# Side-chain swaps in a nanobody against Thioredoxin-2

Target, Thioredoxin-2: MTLARDADGPQLSRDEVDRLEGPVLLEFGASWCGHCQSLAPGLARLVDEHTEVRFIWVEDGPGRPLGRSFRVKLWPTLVFLKGGKVVEQLARPSLEQARRGFEALGEA

Starting nanobody binder, numbered sequentially: QLQLVESGGGLVQAGGSMRLSCAASRNIRNDEMGWHRQAPGKQRELVAKIYSVMTDYADSVKGRFTISRDNTKNTVYLQMNSLKVEDTAVYYCAATHAYGEDVYWGQGTQVTVSS

Computed backbone of the complex, before any changes:
């Protein structure tokens, strides 16, 4: 069991996320979520191709503050940030949409 | 395909310090890395883990042990201070990719704390 997948474990606050330096990708989801599982192989390859991007899986659920602070309603939701500023937020993206999110981080 | 090689173990007197290293065969930036230990006759137990900027520790080592990583060297460290005889164990490095269920283990390094 990983820290990221422990629904009862510690989770970053919005303030801590906003203070992360450099490009960040948050993925909000749940380990049992079929849409998350479908995206995972392709997204993992994109994440491996962009080693400059800090990737953080966020186990989300009802009332969990971080997902609420980004108004996450669907899983998976990808939030691309740079210097605490949201560059792109994508609900249930295709792999191609996710790729464009990484491209947007490079341009910002 | 991830290989993990631990180093830095050995004999140390109680109250002493020791740093363990775990060299990974590839980029570990997106992996959960951890240290586990197994004392004779006991079950393997989690000591410390790190994922991104988040860390967690077993209660028995809080305040004494620090896990860290250097992603440019693909290496994870365990700094062990104020060592006690009960810290004697084989220490194993472990890795799990964020999406994967497989756990990769090193071969272990012996830490022996003498009184």
């Amino acid at each position: 069991m990983t820290l990221a997948r422990d629904a009862d474990g510690p989770q970053l606050s919005r303030d801590e996320v906003d203070r992360l330096e450099g490009p960040v990708l948050l993925e909000f989801g749940a380990s049992w979520c079929g849409h998350c599982q479908s995206l995972a192989p392709g997204l993992a390859r994109l994440v491996d191709e962009h080693t400059e991007v800090r990737f953080i899986w966020v186990e989300d659920g009802p009332g969990r503050p971080l997902g609420r602070s980004f108004r996450v309603k669907l899983w998976p939701t990808l939030v691309f940030l740079k210097g605490g500023k949201v560059v792109e937020q994508l609900a249930r993206p295709s792999l191609e949409q996710a790729r464009r999110g990484f491209e947007a981080l490079g341009e910002a | 395909q991830l290989q993990l090689v631990e180093s830095g173990g050995g004999l140390v007197q109680a109250g002493g310090s020791m740093r363990l290293s775990c060299a990974a065969s590839r980029n570990i930036r997106n992996d959960e890395m951890g240290w586990h230990r197994q004392a004779p006759g006991k079950q393997r137990e989690l000591v410390a883990k790190i994922y991104s900027v988040m860390t967690d520790y077993a209660d028995s080592v809080k305040g004494r042990f620090t896990i860290s990583r250097d992603n440019t060297k693909n290496t994870v460290y365990l700094q062990m201070n104020s060592l006690k005889v009960e810290d004697t164990a084989v220490y194993y490095c472990a890795a799990t990719h964020a999406y994967g269920e497989d756990v990769y283990w090193g071969q272990g390094t012996q830490v022996t704390v003498s009184s």

All structures and binding outcomes here are computed, not measured.

## V53→I and A98→P

Q: Binder V53 in CDR2 touches target L12, while A98 in CDR3 meets target F55 and hydrogen-bonds through its backbone to R5. What prediction would you anticipate for V53→I with A98→P?

A: A large improvement, making this variant the reference, or best design so far. I53 reaches target L20 as well as L12. P98 keeps the bond and trades target F55 for W57. Added nonpolar contact or a stiffer loop could be responsible.

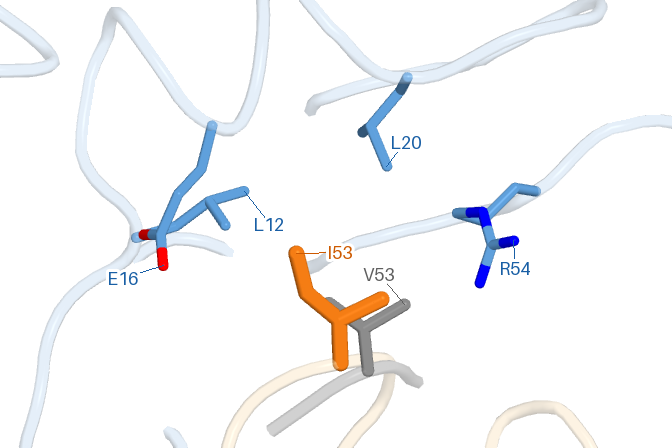
V53→I (old side chain gray, new orange) with target L12, E16, L20 and R54 (blue). In every panel, a dashed line is a polar contact in that particular model; the discussion ignores those that don't recur across predictions.

## V103→P

Q: Binder V103 in CDR3 rests against target M1. Would skipping V103→P mean missing a better predicted binder?

A: No, predicted binding declines. P103 has no lasting contact, the binder shifts, and its K49 loses a salt bridge to target D6. Proline may distort the loop's base.

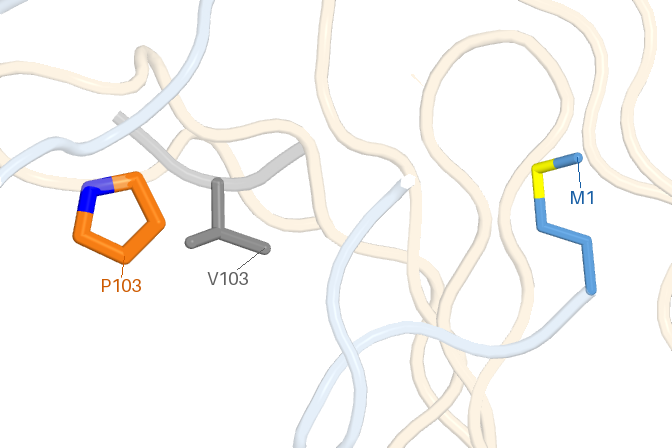
V103→P with target M1.

## R29→L and M33→V

Q: In CDR1, binder R29 hydrogen-bonds to the backbone of target V47 and V53 and touches T51, while binder M33 grazes target L3. Does R29→L with M33→V improve predicted binding?

A: No, it becomes far worse. L29 meets target R54, and V33 has no stable partner. Leucine's side chain cannot hydrogen-bond, a plausible cost, though either swap could contribute.

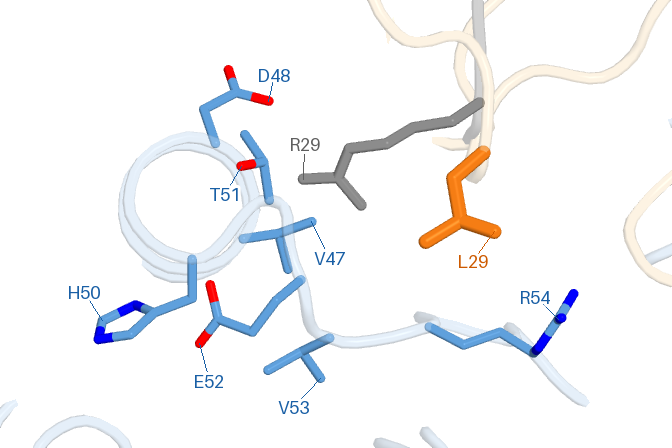
R29→L with target V47, T51, V53 and R54.

## Y99→W

Q: Binder Y99 in CDR3 hydrogen-bonds to target E27 amid A40, A44, F55 and W57. True or false: the Y99→W variant and the reference are predicted to bind about equally?

A: False; the variant does better and becomes the reference. W99 keeps the bond and adds target L43, so its larger ring probably fills this mostly nonpolar pocket more fully.

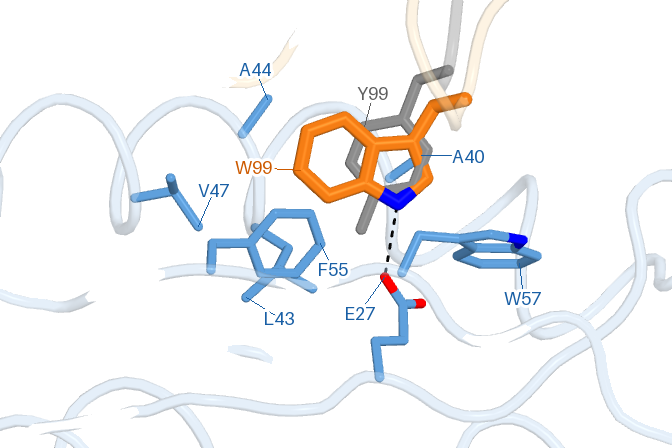
Y99→W with target E27, L43, F55 and W57.

## R29→F and V103→P

Q: Binder R29 bonds to target V47's backbone and touches T51, and binder V103 now meets target L3. Is the R29→F, V103→P variant expected to bind more tightly than the reference?

A: No, far more weakly. The binder shifts, F29 lies against target V53 and R54, and P103 disengages. Binder P98 and W99 both lose target W57, suggesting that the disruption spreads.

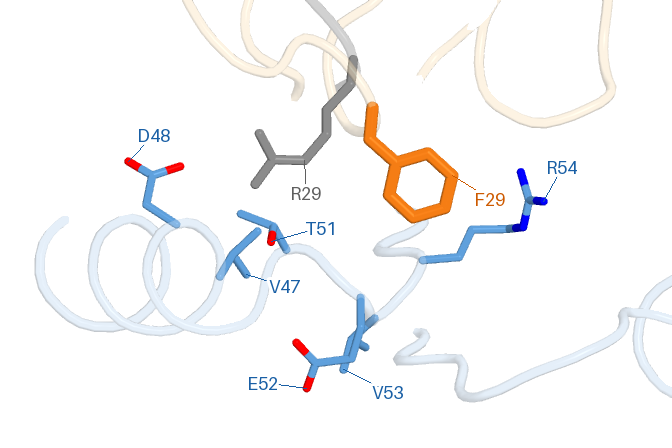
R29→F with target V47, T51, V53 and R54.

## E32→S

Q: Binder E32 in CDR1 leans on target L3. Is predicted binding preserved, improved or reduced following E32→S?

A: Greatly reduced. S32 only brushes target L3 and R5, and binder I53 loses target L20. Serine seems too short to support the target's N-terminal loop.

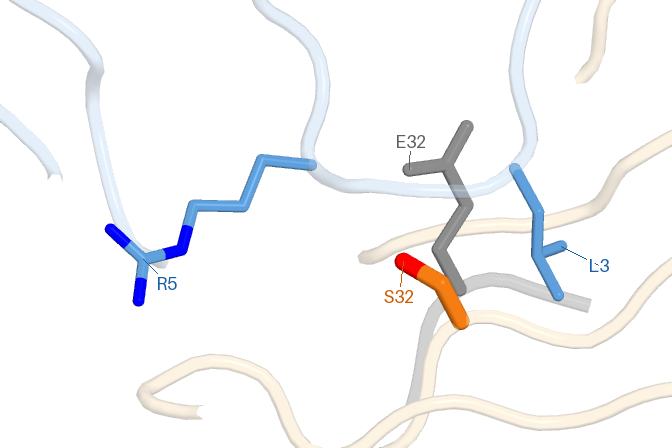
E32→S with target L3 and R5.

## R29→L

Q: Binder R29 holds target V47's backbone and touches T51. What prediction would you anticipate for R29→L alone?

A: A steep decline. L29 contacts target R54, the binder moves, and its W99 loses the bond to target E27. A hydrogen-bond donor at binder position 29 apparently helps hold the whole interface in register.

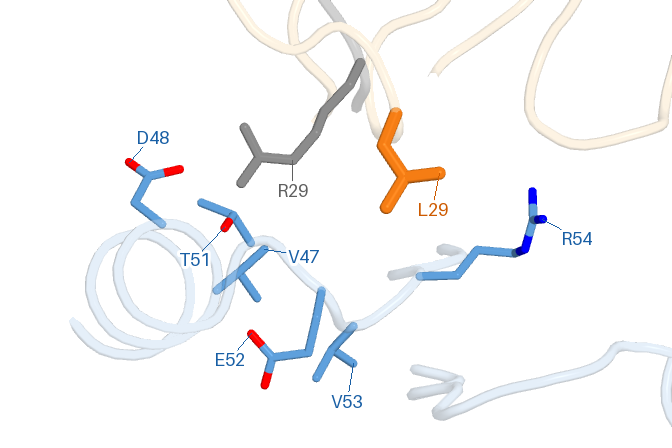
R29→L with target V47, T51 and R54.

## S52→Y and D56→F

Q: In CDR2, binder S52 touches target I56, and binder D56 touches target P10. Would dropping the S52→Y, D56→F variant mean missing a better predicted binder?

A: No, it fares far worse. The binder cannot be placed reliably, so there are no contacts to interpret. Aromatic rings may crowd sites that held small residues.

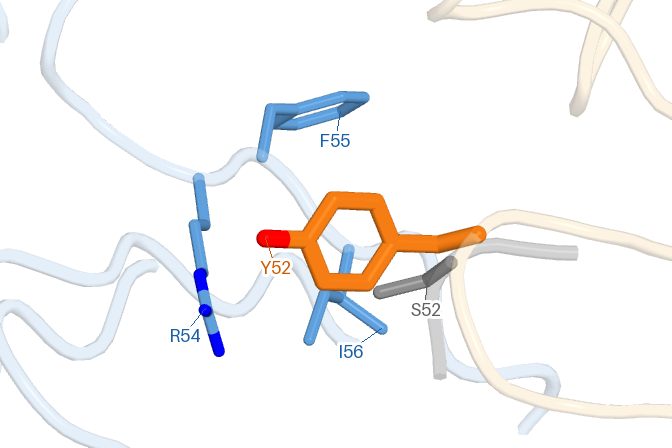
S52→Y with target R54, F55 and I56.

## R29→L and V103→P

Q: Binder R29 engages target V47 and T51, and binder V103 meets target L3. Does combining R29→L with V103→P improve modelled binding?

A: No, it makes it far worse. L29 moves to target R54, P103 loses contact, and the displaced binder gives up its bond to target E27. Each swap hurts alone, and neither rescues the other.

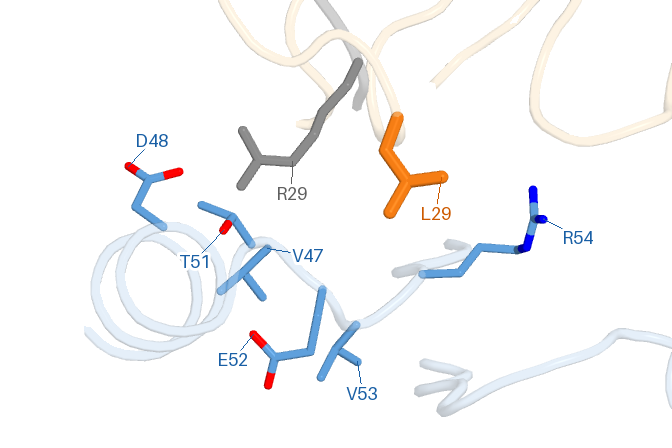
R29→L with target V47, T51 and R54.

## N30→Q and G34→K

Q: In CDR1, binder N30 skims target V47 and F55, and binder G34 skims target L3. True or false: N30→Q with G34→K leaves predicted binding about equal?

A: False; it is far worse, with no trustworthy binding arrangement. Lysine may not fit where glycine sits, but no contacts are available to test that idea.

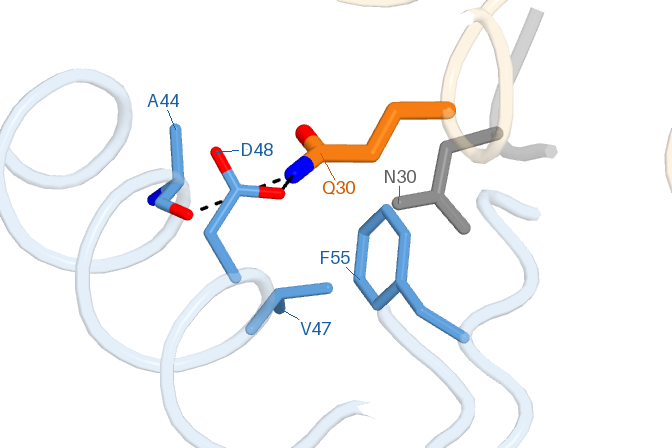
N30→Q with target A44, V47, D48 and F55.

## E32→W

Q: Binder E32 sits against target L3. Is the E32→W variant predicted to bind more tightly than the reference?

A: No, about equally, so the reference stays. W32 touches target L3, A4, R5 and W57, but binder W99 loses target W57. Gains and losses may cancel. Alongside the serine result, this suggests that reach matters more than charge.

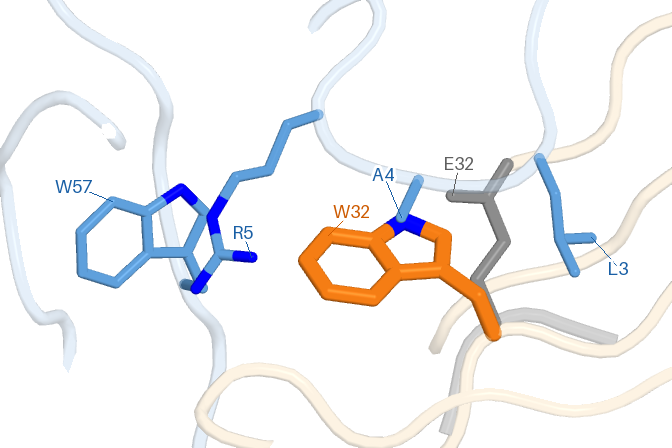
E32→W with target L3, A4, R5 and W57.

## I53→F and T55→I

Q: In CDR2, binder I53 contacts target L12 and L20, while binder T55 grazes target P10. Is predicted binding preserved, improved or reduced following I53→F and T55→I?

A: Preserved, and the reference stands. F53 adds target E16 and R54, while I55 remains peripheral. Binder S52 exchanges contact with target I56 for a bond to R54. The extra contacts bring no evident net gain.

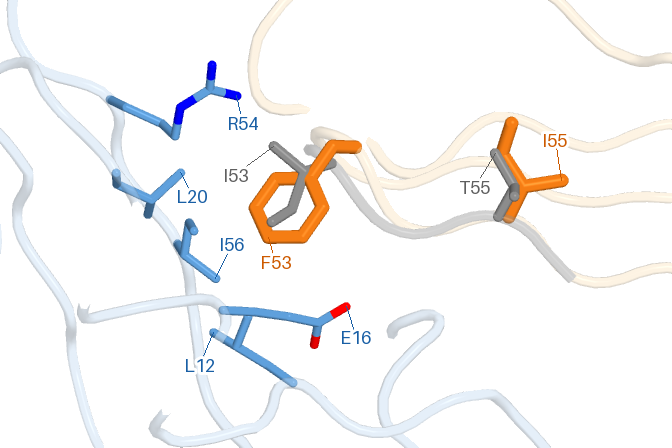
I53→F and T55→I with target L12, E16, L20 and R54.

## N30→F and W99→I

Q: Binder N30 lightly touches target V47 and F55, and binder W99 fills the pocket beside target E27. What prediction would you anticipate for N30→F with W99→I?

A: A large decline, with no dependable placement of the binder. Isoleucine lacks tryptophan's ring and donor, which may matter, but F30 could also be at fault.

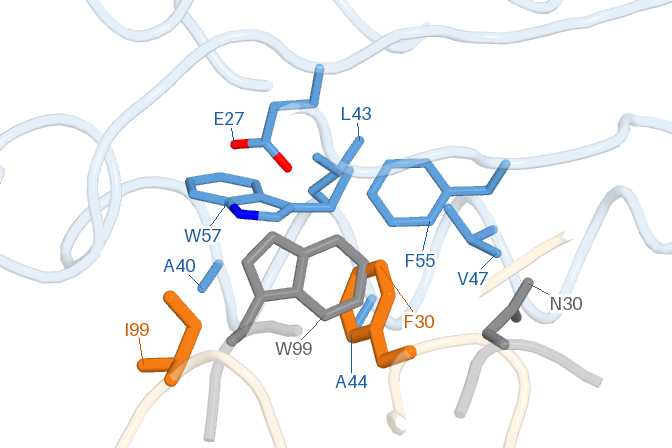
W99→I and N30→F with target E27, V47, F55 and W57.

## A95→L and W99→Y

Q: In CDR3, binder A95 brushes target L3, and binder W99 bonds to target E27 among A40, L43, A44, F55 and W57. Would discarding A95→L with W99→Y forfeit a better predicted binder?

A: No, predicted binding falls sharply. L95 finds no steady partner, and Y99 keeps target E27, A40 and W57 but loses the rest. A less well-filled pocket probably accounts for some of the drop.

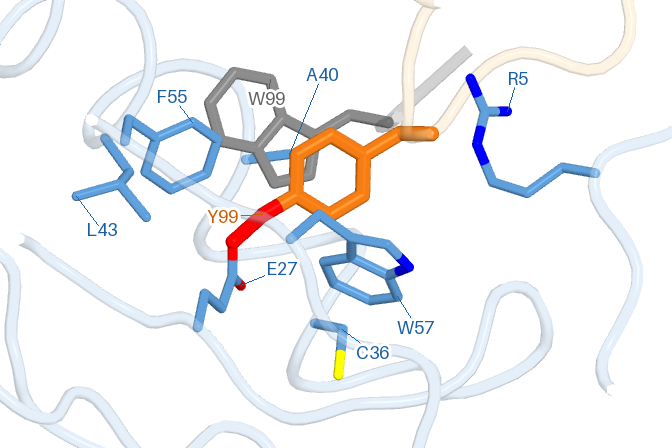
W99→Y with target E27, A40, F55 and W57.

## T55→I and T96→L

Q: Binder T55 grazes target P10, and binder T96 in CDR3 touches target L3. Does T55→I with T96→L improve predicted binding?

A: Yes, and this becomes the reference. L96 covers target L3 and A4, and binder L46 gains target M1. I55 still hardly reaches target P10, so nonpolar packing by L96 is the likelier explanation, though neither swap is tested alone.

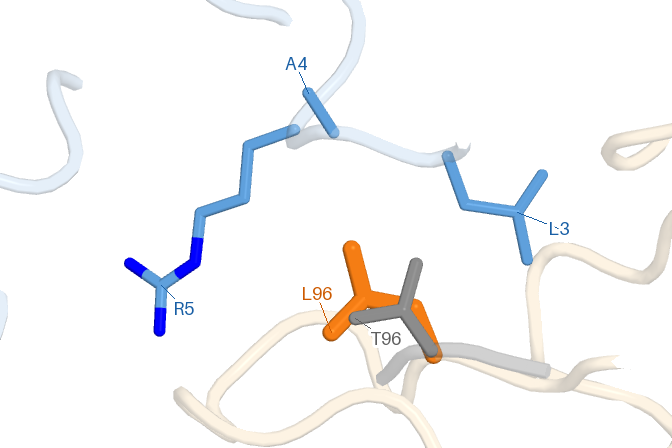
T96→L with target L3, A4 and R5.

## Y51→I and W99→L

Q: Binder Y51 in CDR2 lies against target I56 and W57, bonding to the latter's backbone. Binder W99 occupies its pocket, bonding to target E27 and R5. True or false: Y51→I with W99→L matches the reference in predicted binding?

A: False; it is far worse. I51 loses touch with the target, and L99 keeps several nonpolar contacts but neither bond. Hydrophobicity alone appears insufficient at one or both positions.

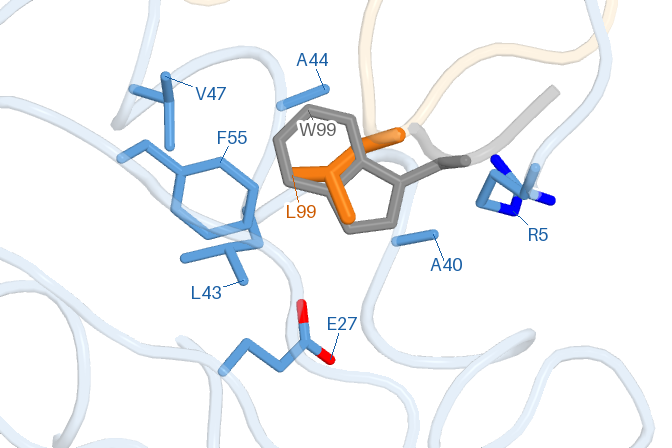
W99→L with target R5, E27, L43 and F55.

## R29→Q and W99→Y

Q: Binder R29 bonds to target V47's backbone and touches T51, while binder W99 bonds to target E27 and R5. Is the R29→Q, W99→Y variant expected to bind more tightly than the reference?

A: Yes, and both swaps are kept. Q29 bonds to target T51's backbone, Y99 retains the bond to target E27, and binder K49 gains target M1 and T2. Since tyrosine trails tryptophan earlier, glutamine may supply the gain, but no variant isolates it.

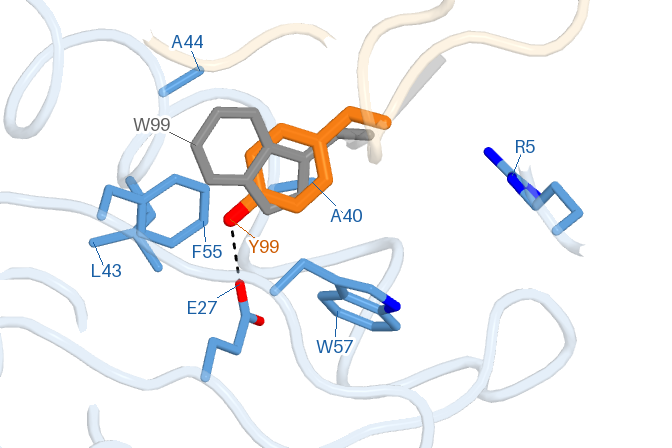
W99→Y with target E27, A40, F55 and W57.

## What this target wants

The best design carries R29→Q, V53→I, T55→I, T96→L and A98→P, and is predicted to bind far better than the start: QLQLVESGGGLVQAGGSMRLSCAASRNIQNDEMGWHRQAPGKQRELVAKIYSIMIDYADSVKGRFTISRDNTKNTVYLQMNSLKVEDTAVYYCAALHPYGEDVYWGQGTQVTVSS

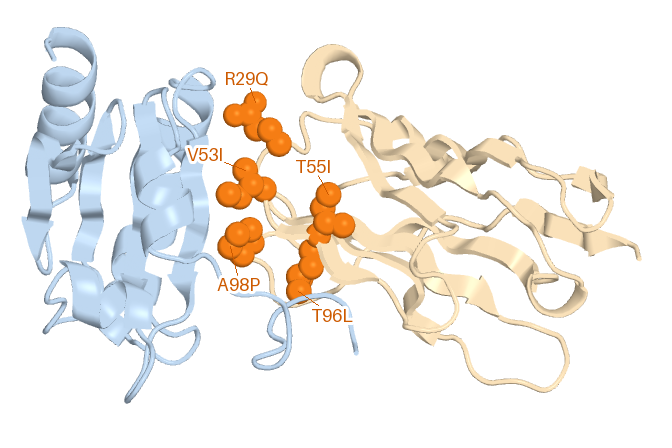
The final complex, with the target pale blue, the binder pale orange and side chains differing from the start as orange spheres.

The predictions favor an aromatic hydrogen-bond donor, Y or W, at binder position 99, reaching target E27 beside F55 and W57. They also favor a long polar donor, Q or R, at binder position 29, facing the target backbone around V47 to T51.

The target's N-terminal loop appears to suit side chains with reach, such as binder E32 or W32 and nonpolar L96. Target L12 and L20 accept hydrophobic I or F at binder position 53. Binder Y51 and P98 engage target W57, though neither is tested separately.

In the binder, the predictions argue against leucine at 29, serine at 32 and proline at 103. Paired swaps also caution against phenylalanine at 29, aliphatic residues at 51 or 99, and added bulk at 30, 34, 52, 56 or 95.